# A helical minibinder against an archaeal diadenosine tetraphosphate hydrolase

The starting design was a 64-residue minibinder that lay against a mostly loop-built surface of an archaeal diadenosine tetraphosphate hydrolase, with helix 2 supplying most of the contact. All structures and binding outcomes here came from computational prediction, and none was measured in an assay.

Target sequence: MDNCLFCGIVEERIPAYKIYEDNKHIAILDIYPAVRGQSLVLPKKHHGSYVFEMKEDDYVALMVASRNVAKLTDDKLRSLRTCMVMEGMEVNHAHIKLYPIYEVLTNIASGTIDLNKYPGHINTKHGERMSESELEKVLVKFK

Starting binder sequence: GNEPLELFLEFLESKREEAKKTKSIQKKKMFISEGTVFFRYLSFRGGAEEAAKALKEFIEEVLN

The two are predicted to dock like this:
Amino acid sequence: MDNCLFCGIVEERIPAYKIYEDNKHIAILDIYPAVRGQSLVLPKKHHGSYVFEMKEDDYVALMVASRNVAKLTDDKLRSLRTCMVMEGMEVNHAHIKLYPIYEVLTNIASGTIDLNKYPGHINTKHGERMSESELEKVLVKFK
Amino acid sequence: GNEPLELFLEFLESKREEAKKTKSIQKKKMFISEGTVFFRYLSFRGGAEEAAKALKEFIEEVLN
Repeated sequence: MDNCLFCGIVEERIPAYKIYEDNKHIAILDIYPAVRGQSLVLPKKHHGSYVFEMKEDDYVALMVASRNVAKLTDDKLRSLRTCMVMEGMEVNHAHIKLYPIYEVLTNIASGTIDLNKYPGHINTKHGERMSESELEKVLVKFK
Repeated sequence: GNEPLELFLEFLESKREEAKKTKSIQKKKMFISEGTVFFRYLSFRGGAEEAAKALKEFIEEVLN
């Protein structure tokens, strides 16, 4: 359990773009983001990735940290809001995915709303790897 | 610090032992996913081909 990607990042054995830290959590930029500023909120202690099986106190603490990061993200990146996903299918360490949303994606601009054509604002499919320089430009906004 | 290749190979050895403890195909897929994500996350300055070969062998072994 201690030898997972996210444990390595928490222990600073693996570099990451940290945007938030409290006593029990960090948040880092996703390096394969689907949207600019997409981030992961994770506890420093290793928990399995199925967040709903966490002890209540740990679960609540993770949710509060996630809200803090979402508010920080909206403030620093000027998003309209941030969406939250609990997936955990790839790395077995608890984490919350945060997706800043900058634009409402409906056909309201066309004068017609068709709910069957709603594109969805969140895609958990990985984006392309973002360059170090682009990641640093995003990181700077949180400083 | 550890070289990315060394860190990755240590990770695979640790997970290989963990993977031997289960017959669940879904849990095996999770181990494979973890290895693949770790490989993609690291920036290899040398030994990327060796790391990729090790990952391929790990996947085959876990599925076996």

On the binder's helix 2, Phe38 and Tyr41 rested on a hydrophobic patch around the target's Leu5 and Ile14, while Glu34 and Val37 met the target loop from Glu90 to Asn92. On helix 1, Leu7 touched the target's Ile14, and Phe11 its Asn3 and Cys4. Every substitution below was made in the binder and compared with the working design, the best one up to that step.

## The C-terminal part of helix 2

Step 1, p.Arg45Phe, replaced an arginine that had no steady contact with the target. Predicted binding improved greatly, and the variant became the working design. Phe45 lay against the target's Pro15 and Tyr17, whose rings probably suited a flat, nonpolar partner better than a flexible, charged one. The binder's Phe44 also gained contacts with the target's Ile31 and Arg129, and its Glu3 with Arg13, although a few contacts elsewhere were lost.

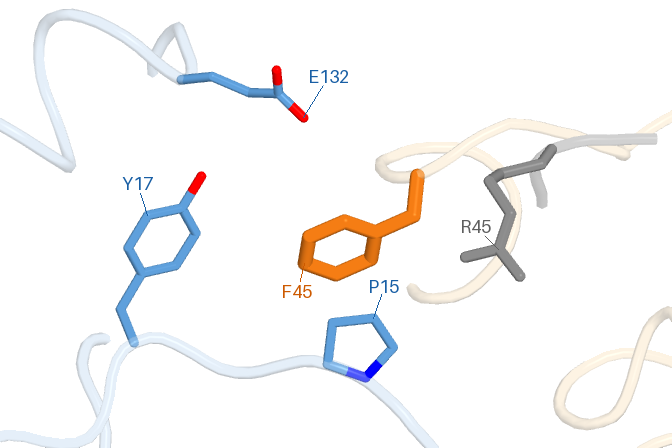
The p.Arg45Phe site near target Pro15, Tyr17 and Glu132, with the old binder laid onto the new pose, the old side chain gray, the new one orange and target residues blue. Each close-up shows one of several predicted models, with close polar atoms joined by dashes; a bond that most other predictions lack is treated as absent in the text.

Step 2, p.Tyr41Met, removed a ring that sat among the target's Leu5, Ile9, Ile14 and Ile31 and hydrogen-bonded to the backbone of Pro15. Computed affinity fell far below that of the working design. No reliable pose emerged, suggesting that hydrophobicity alone could not replace tyrosine's shape and hydroxyl group.

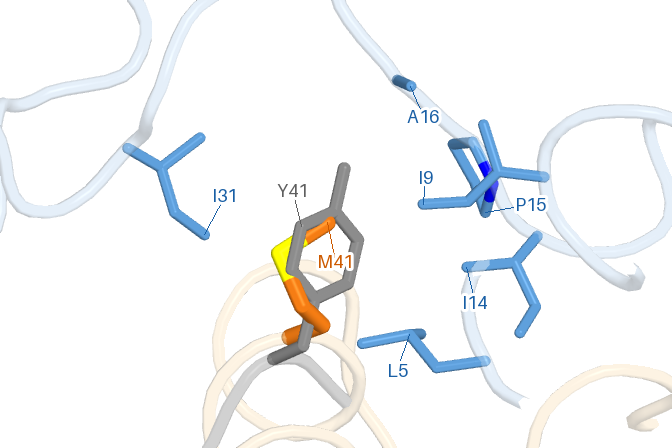
The p.Tyr41Met site with target Leu5, Ile9, Ile14, Pro15 and Ile31.

Step 3, p.Tyr41Glu, put an acid in the same hydrophobic cluster. According to the prediction, this variant bound far worse, again without a dependable pose. Burying a charge there would be costly, but the methionine result pointed to loss of the tyrosine itself as the shared problem. Tyr41 stayed.

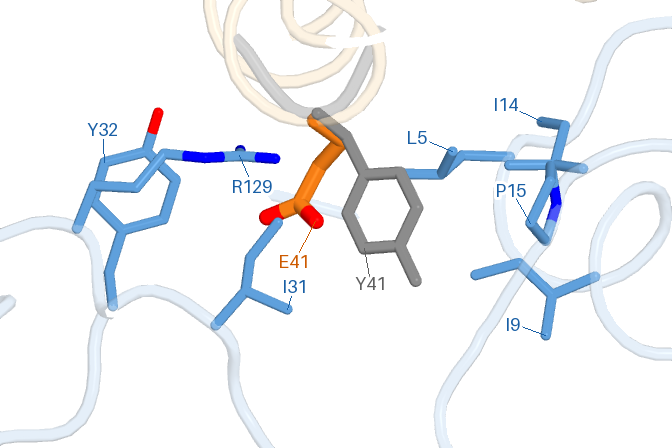
The p.Tyr41Glu site with target Leu5, Ile9, Ile14, Pro15 and Ile31.

Step 4, p.Arg40Gln, shortened and neutralized a side chain lying against the target's Tyr32 and His126. The prediction was for weaker binding, so Arg40 was retained. Gln40 kept Tyr32 but lost His126, perhaps for lack of reach, and contacts regained near the target's Met89 and Glu90 did not compensate.

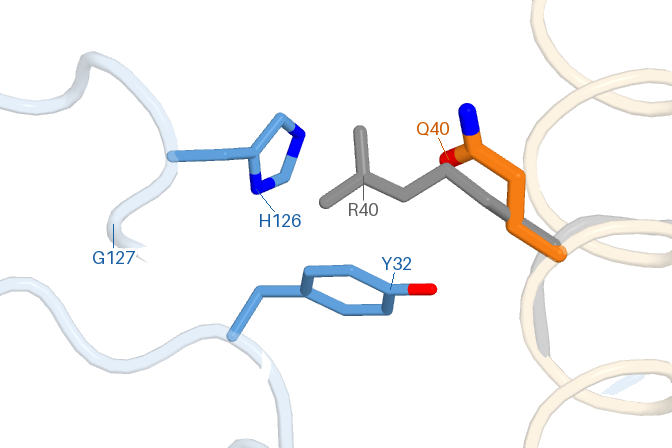
The p.Arg40Gln site with target Tyr32, His126 and Gly127.

## The phenylalanines of both helices

Step 5, p.Phe11Tyr, added a hydroxyl to the ring that touched the target's Asn3 and Cys4. The modelled association was weaker than in the working design, and the substitution was dropped. Tyr11 had the same partners, so the contacts did not explain the loss.

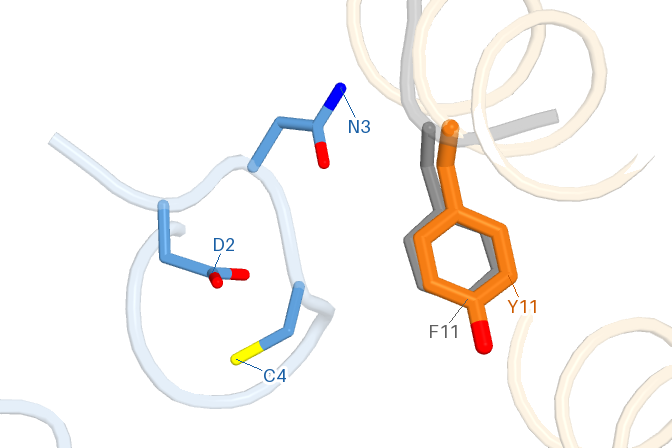
The p.Phe11Tyr site with target Asp2, Asn3 and Cys4.

Step 6, p.Phe38Met, exchanged the ring resting on the target's Leu5 and Ile14 for a flexible chain. Predicted binding deteriorated, and Phe38 was kept. Met38 held Leu5 but not Ile14, and the binder's Glu3 lost its salt bridge to the target's Arg13, though its Arg40 gained one to Glu90. The broad ring probably spanned the patch better.

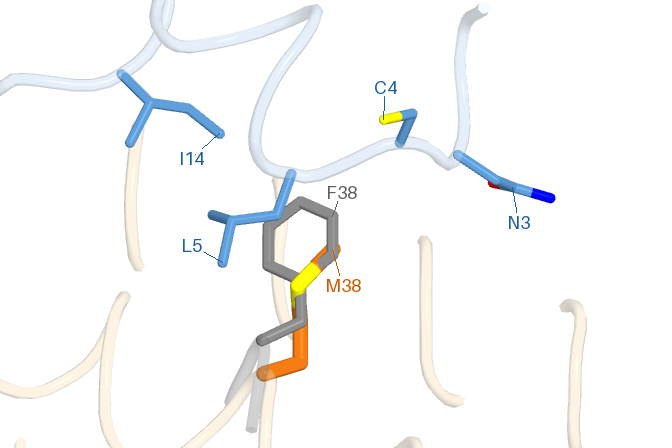
The p.Phe38Met site with target Cys4, Leu5 and Ile14.

Step 7, p.Phe44Leu, altered a residue that lay against the target's Ile31, Arg129, Glu132 and Leu135 and made a backbone hydrogen bond with Arg129. Expected affinity declined sharply, leaving the working design unchanged. No pose could be assigned with confidence. Leucine was presumably too small, or the wrong shape, to fill this broad site.

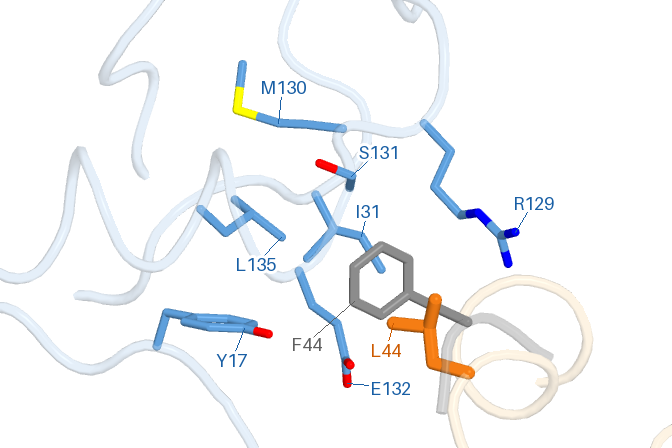
The p.Phe44Leu site with target Tyr17, Ile31, Arg129, Glu132 and Leu135.

## Helix 1 and the target-facing side of helix 2

Step 8, p.Glu10Asp, shortened an acid that only grazed the target's Asn3. According to the prediction, the variant bound about as well as the working design, and it was not adopted. Asp10 was equally peripheral, consistent with a position that contributed little at this stage.

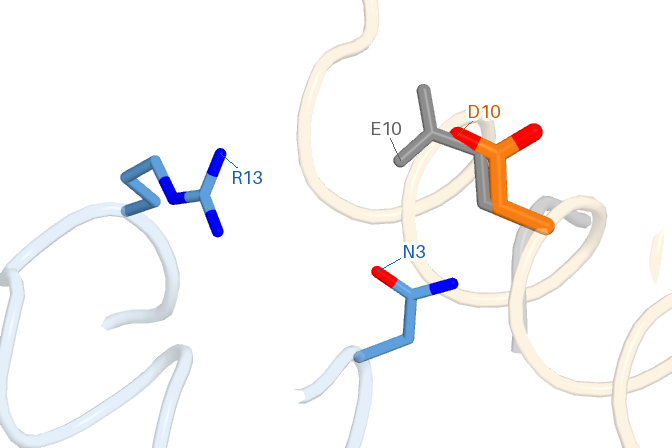
The p.Glu10Asp site with target Asn3 and Arg13.

Step 9 combined p.Leu7Val and p.Met30Gln. Leu7 had touched the target's Asn3 and Ile14, while Met30 had only brushed its Met89. The computed verdict was better binding, and both substitutions entered the working design. Val7 met the target's Arg13 and Ile14, whereas Gln30 had no steady partner. The binder's Pro4 now reached the target's Ile14, and its Glu10 contacted Asn3 and formed a salt bridge with Arg13. The smaller valine may have let helix 1 settle closer, but neither substitution was tested alone.

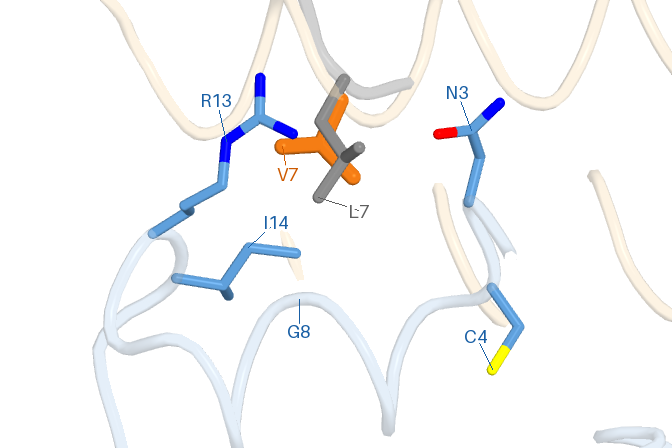
The p.Leu7Val site with target Asn3, Arg13 and Ile14.

Step 10 paired p.Glu3Pro with p.Glu34Asp. Glu3 had formed a salt bridge with the target's Arg13, and Glu34 had lain along Glu90, Val91 and Asn92, hydrogen-bonding to the Asn92 backbone. The modelled association was much weaker, and the pair was discarded. Pro3 still touched Arg13 but had no charge to offer, while Asp34 scarcely reached Glu90. Polar anchors on both helices had gone, and either loss could have mattered.

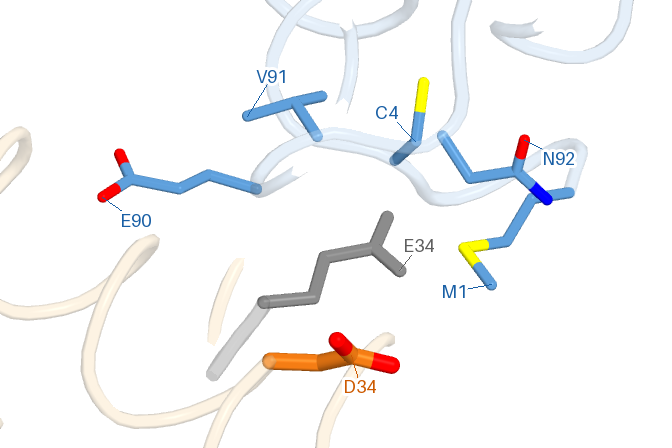
The p.Glu34Asp site in the double variant, with target Glu90, Val91 and Asn92.

Step 11 combined p.Phe38Leu and p.Phe45Val, replacing rings that covered the target's Cys4, Leu5 and Ile14 and its Pro15 and Tyr17, respectively. Predicted binding deteriorated severely, and both phenylalanines stayed. The variant had no trustworthy pose. Smaller aliphatic groups probably left too little packing surface, although the loss could not be divided between the sites.

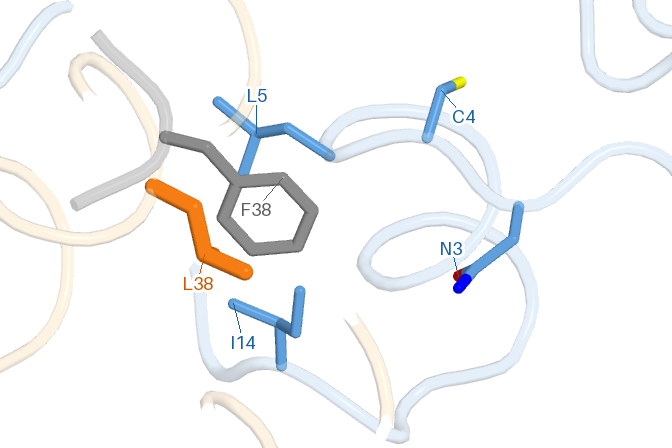
The p.Phe38Leu site in the double variant, with target Cys4, Leu5 and Ile14.

Step 12 made p.Glu34Asp alone, shortening the side chain that ran along the target's Glu90 to Asn92. Computed affinity declined, so Glu34 remained. Asp34 again made only glancing contact with Glu90 and lost the hydrogen bond, and the binder's Glu3 also came away from the target's Arg13. With the charge unchanged, reach was the likely issue. The larger loss in step 10 suggested that Pro3 had added a cost there.

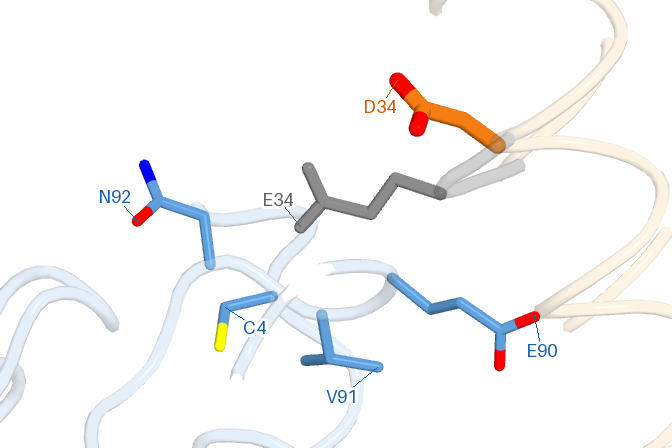
The p.Glu34Asp site with target Glu90, Val91 and Asn92.

Step 13, p.Glu3Lys, reversed the charge of the residue paired with the target's Arg13. According to the prediction, the variant bound worse, and it was set aside. Lys3 still lay against Arg13, but the salt bridge was gone and like charges probably repelled.

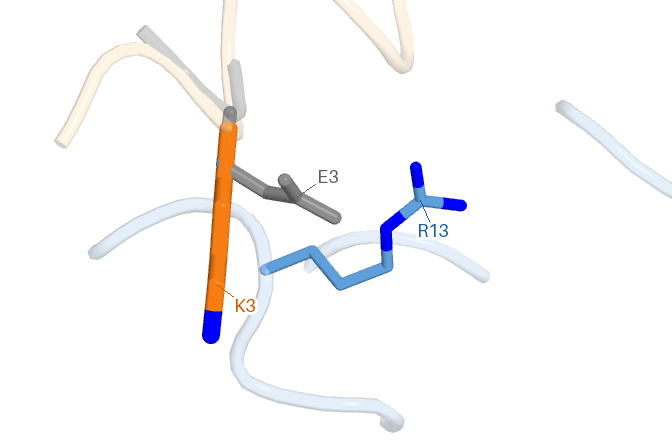
The p.Glu3Lys site with target Arg13.

## Polar side chains around helix 2

Step 14, p.Ser43Val, changed a serine that made only slight contact with the target's Tyr32. The prediction was for poorer binding, and Ser43 was kept. Val43 had no steady target contact, which offered little explanation, though a β-branched residue may have suited the helix less well.

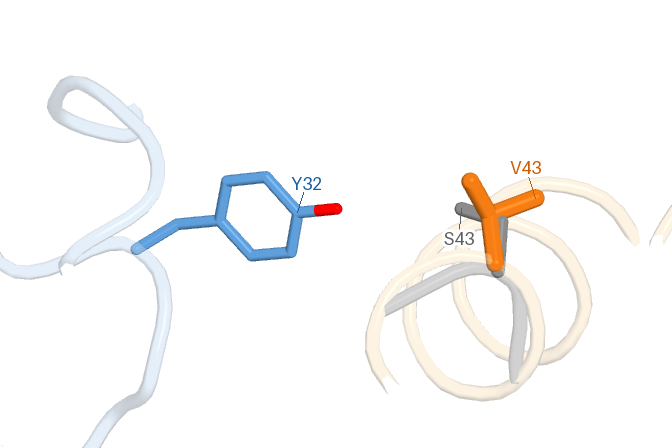
The p.Ser43Val site with target Tyr32.

Step 15 joined p.Glu3Ser with p.Arg40Met. Glu3 had been salt-bridged to the target's Arg13, while Arg40 had rested on Tyr32 and made a backbone hydrogen bond with it. The modelled association was weaker, and neither substitution was carried forward. Ser3 hardly reached Arg13, whereas Met40 preserved the Tyr32 interactions and added the target's His126. The missing salt bridge was a plausible cause, in line with step 13, but a cost from replacing Arg40 could not be excluded.

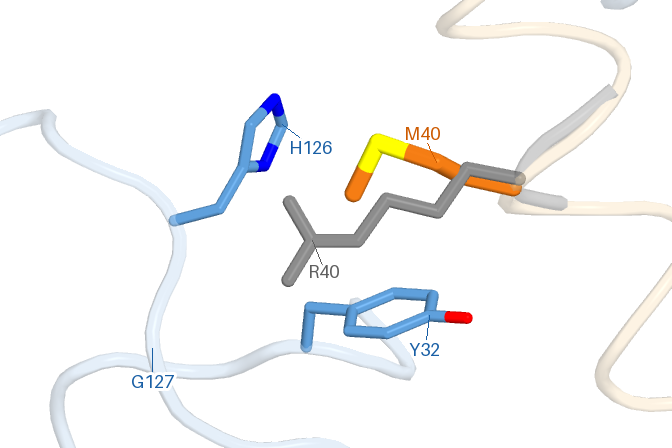
The p.Arg40Met site in the double variant, with target Tyr32, His126 and Gly127.

Step 16, p.Ser33Arg, lengthened a residue that just skimmed the target's Met89 and Glu90. Predicted binding improved, and the variant became the working design. Arg33 lay against Glu90. Its reach and positive charge probably suited this acidic neighbor, although no salt bridge was seen.

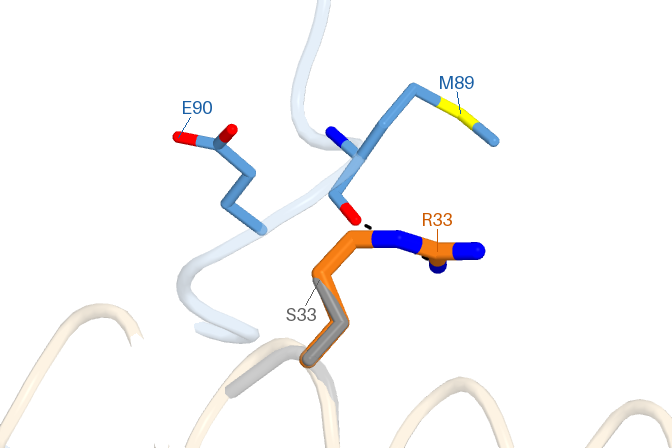
The p.Ser33Arg site with target Met89 and Glu90.

## What the target wants from a binder

The best design overall carried p.Leu7Val, p.Met30Gln, p.Ser33Arg and p.Arg45Phe. It was predicted to bind far better than the starting design, with a confidently modelled interface.

Final binder sequence: GNEPLEVFLEFLESKREEAKKTKSIQKKKQFIREGTVFFRYLSFFGGAEEAAKALKEFIEEVLN

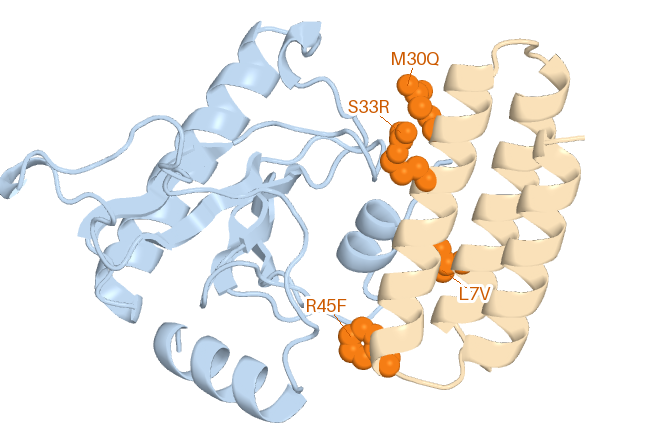
The whole final complex, with the target pale blue, the binder pale orange and side chains that differ from the start as orange spheres.

Above all, the predictions favored an aromatic core on the binder's helix 2: Phe38 over the target's Leu5 and Ile14, Tyr41 within its hydrophobic cluster and bonded to the Pro15 backbone, Phe44 beside its Ile31 and Leu135, and Phe45 against its Pro15 and Tyr17.

Around this core, they favored long polar side chains: Glu3 paired with the target's Arg13, Glu34 reaching its Asn92 backbone, Arg33 beside its Glu90 and Arg40 on its Tyr32. Val7 and Gln30 were favored as a pair.

The predictions argued against nonaromatic residues in the core, a shorter acid at binder position 34 and removal of the negative charge at position 3. For less clear reasons, they also disfavored tyrosine at position 11 and valine at position 43.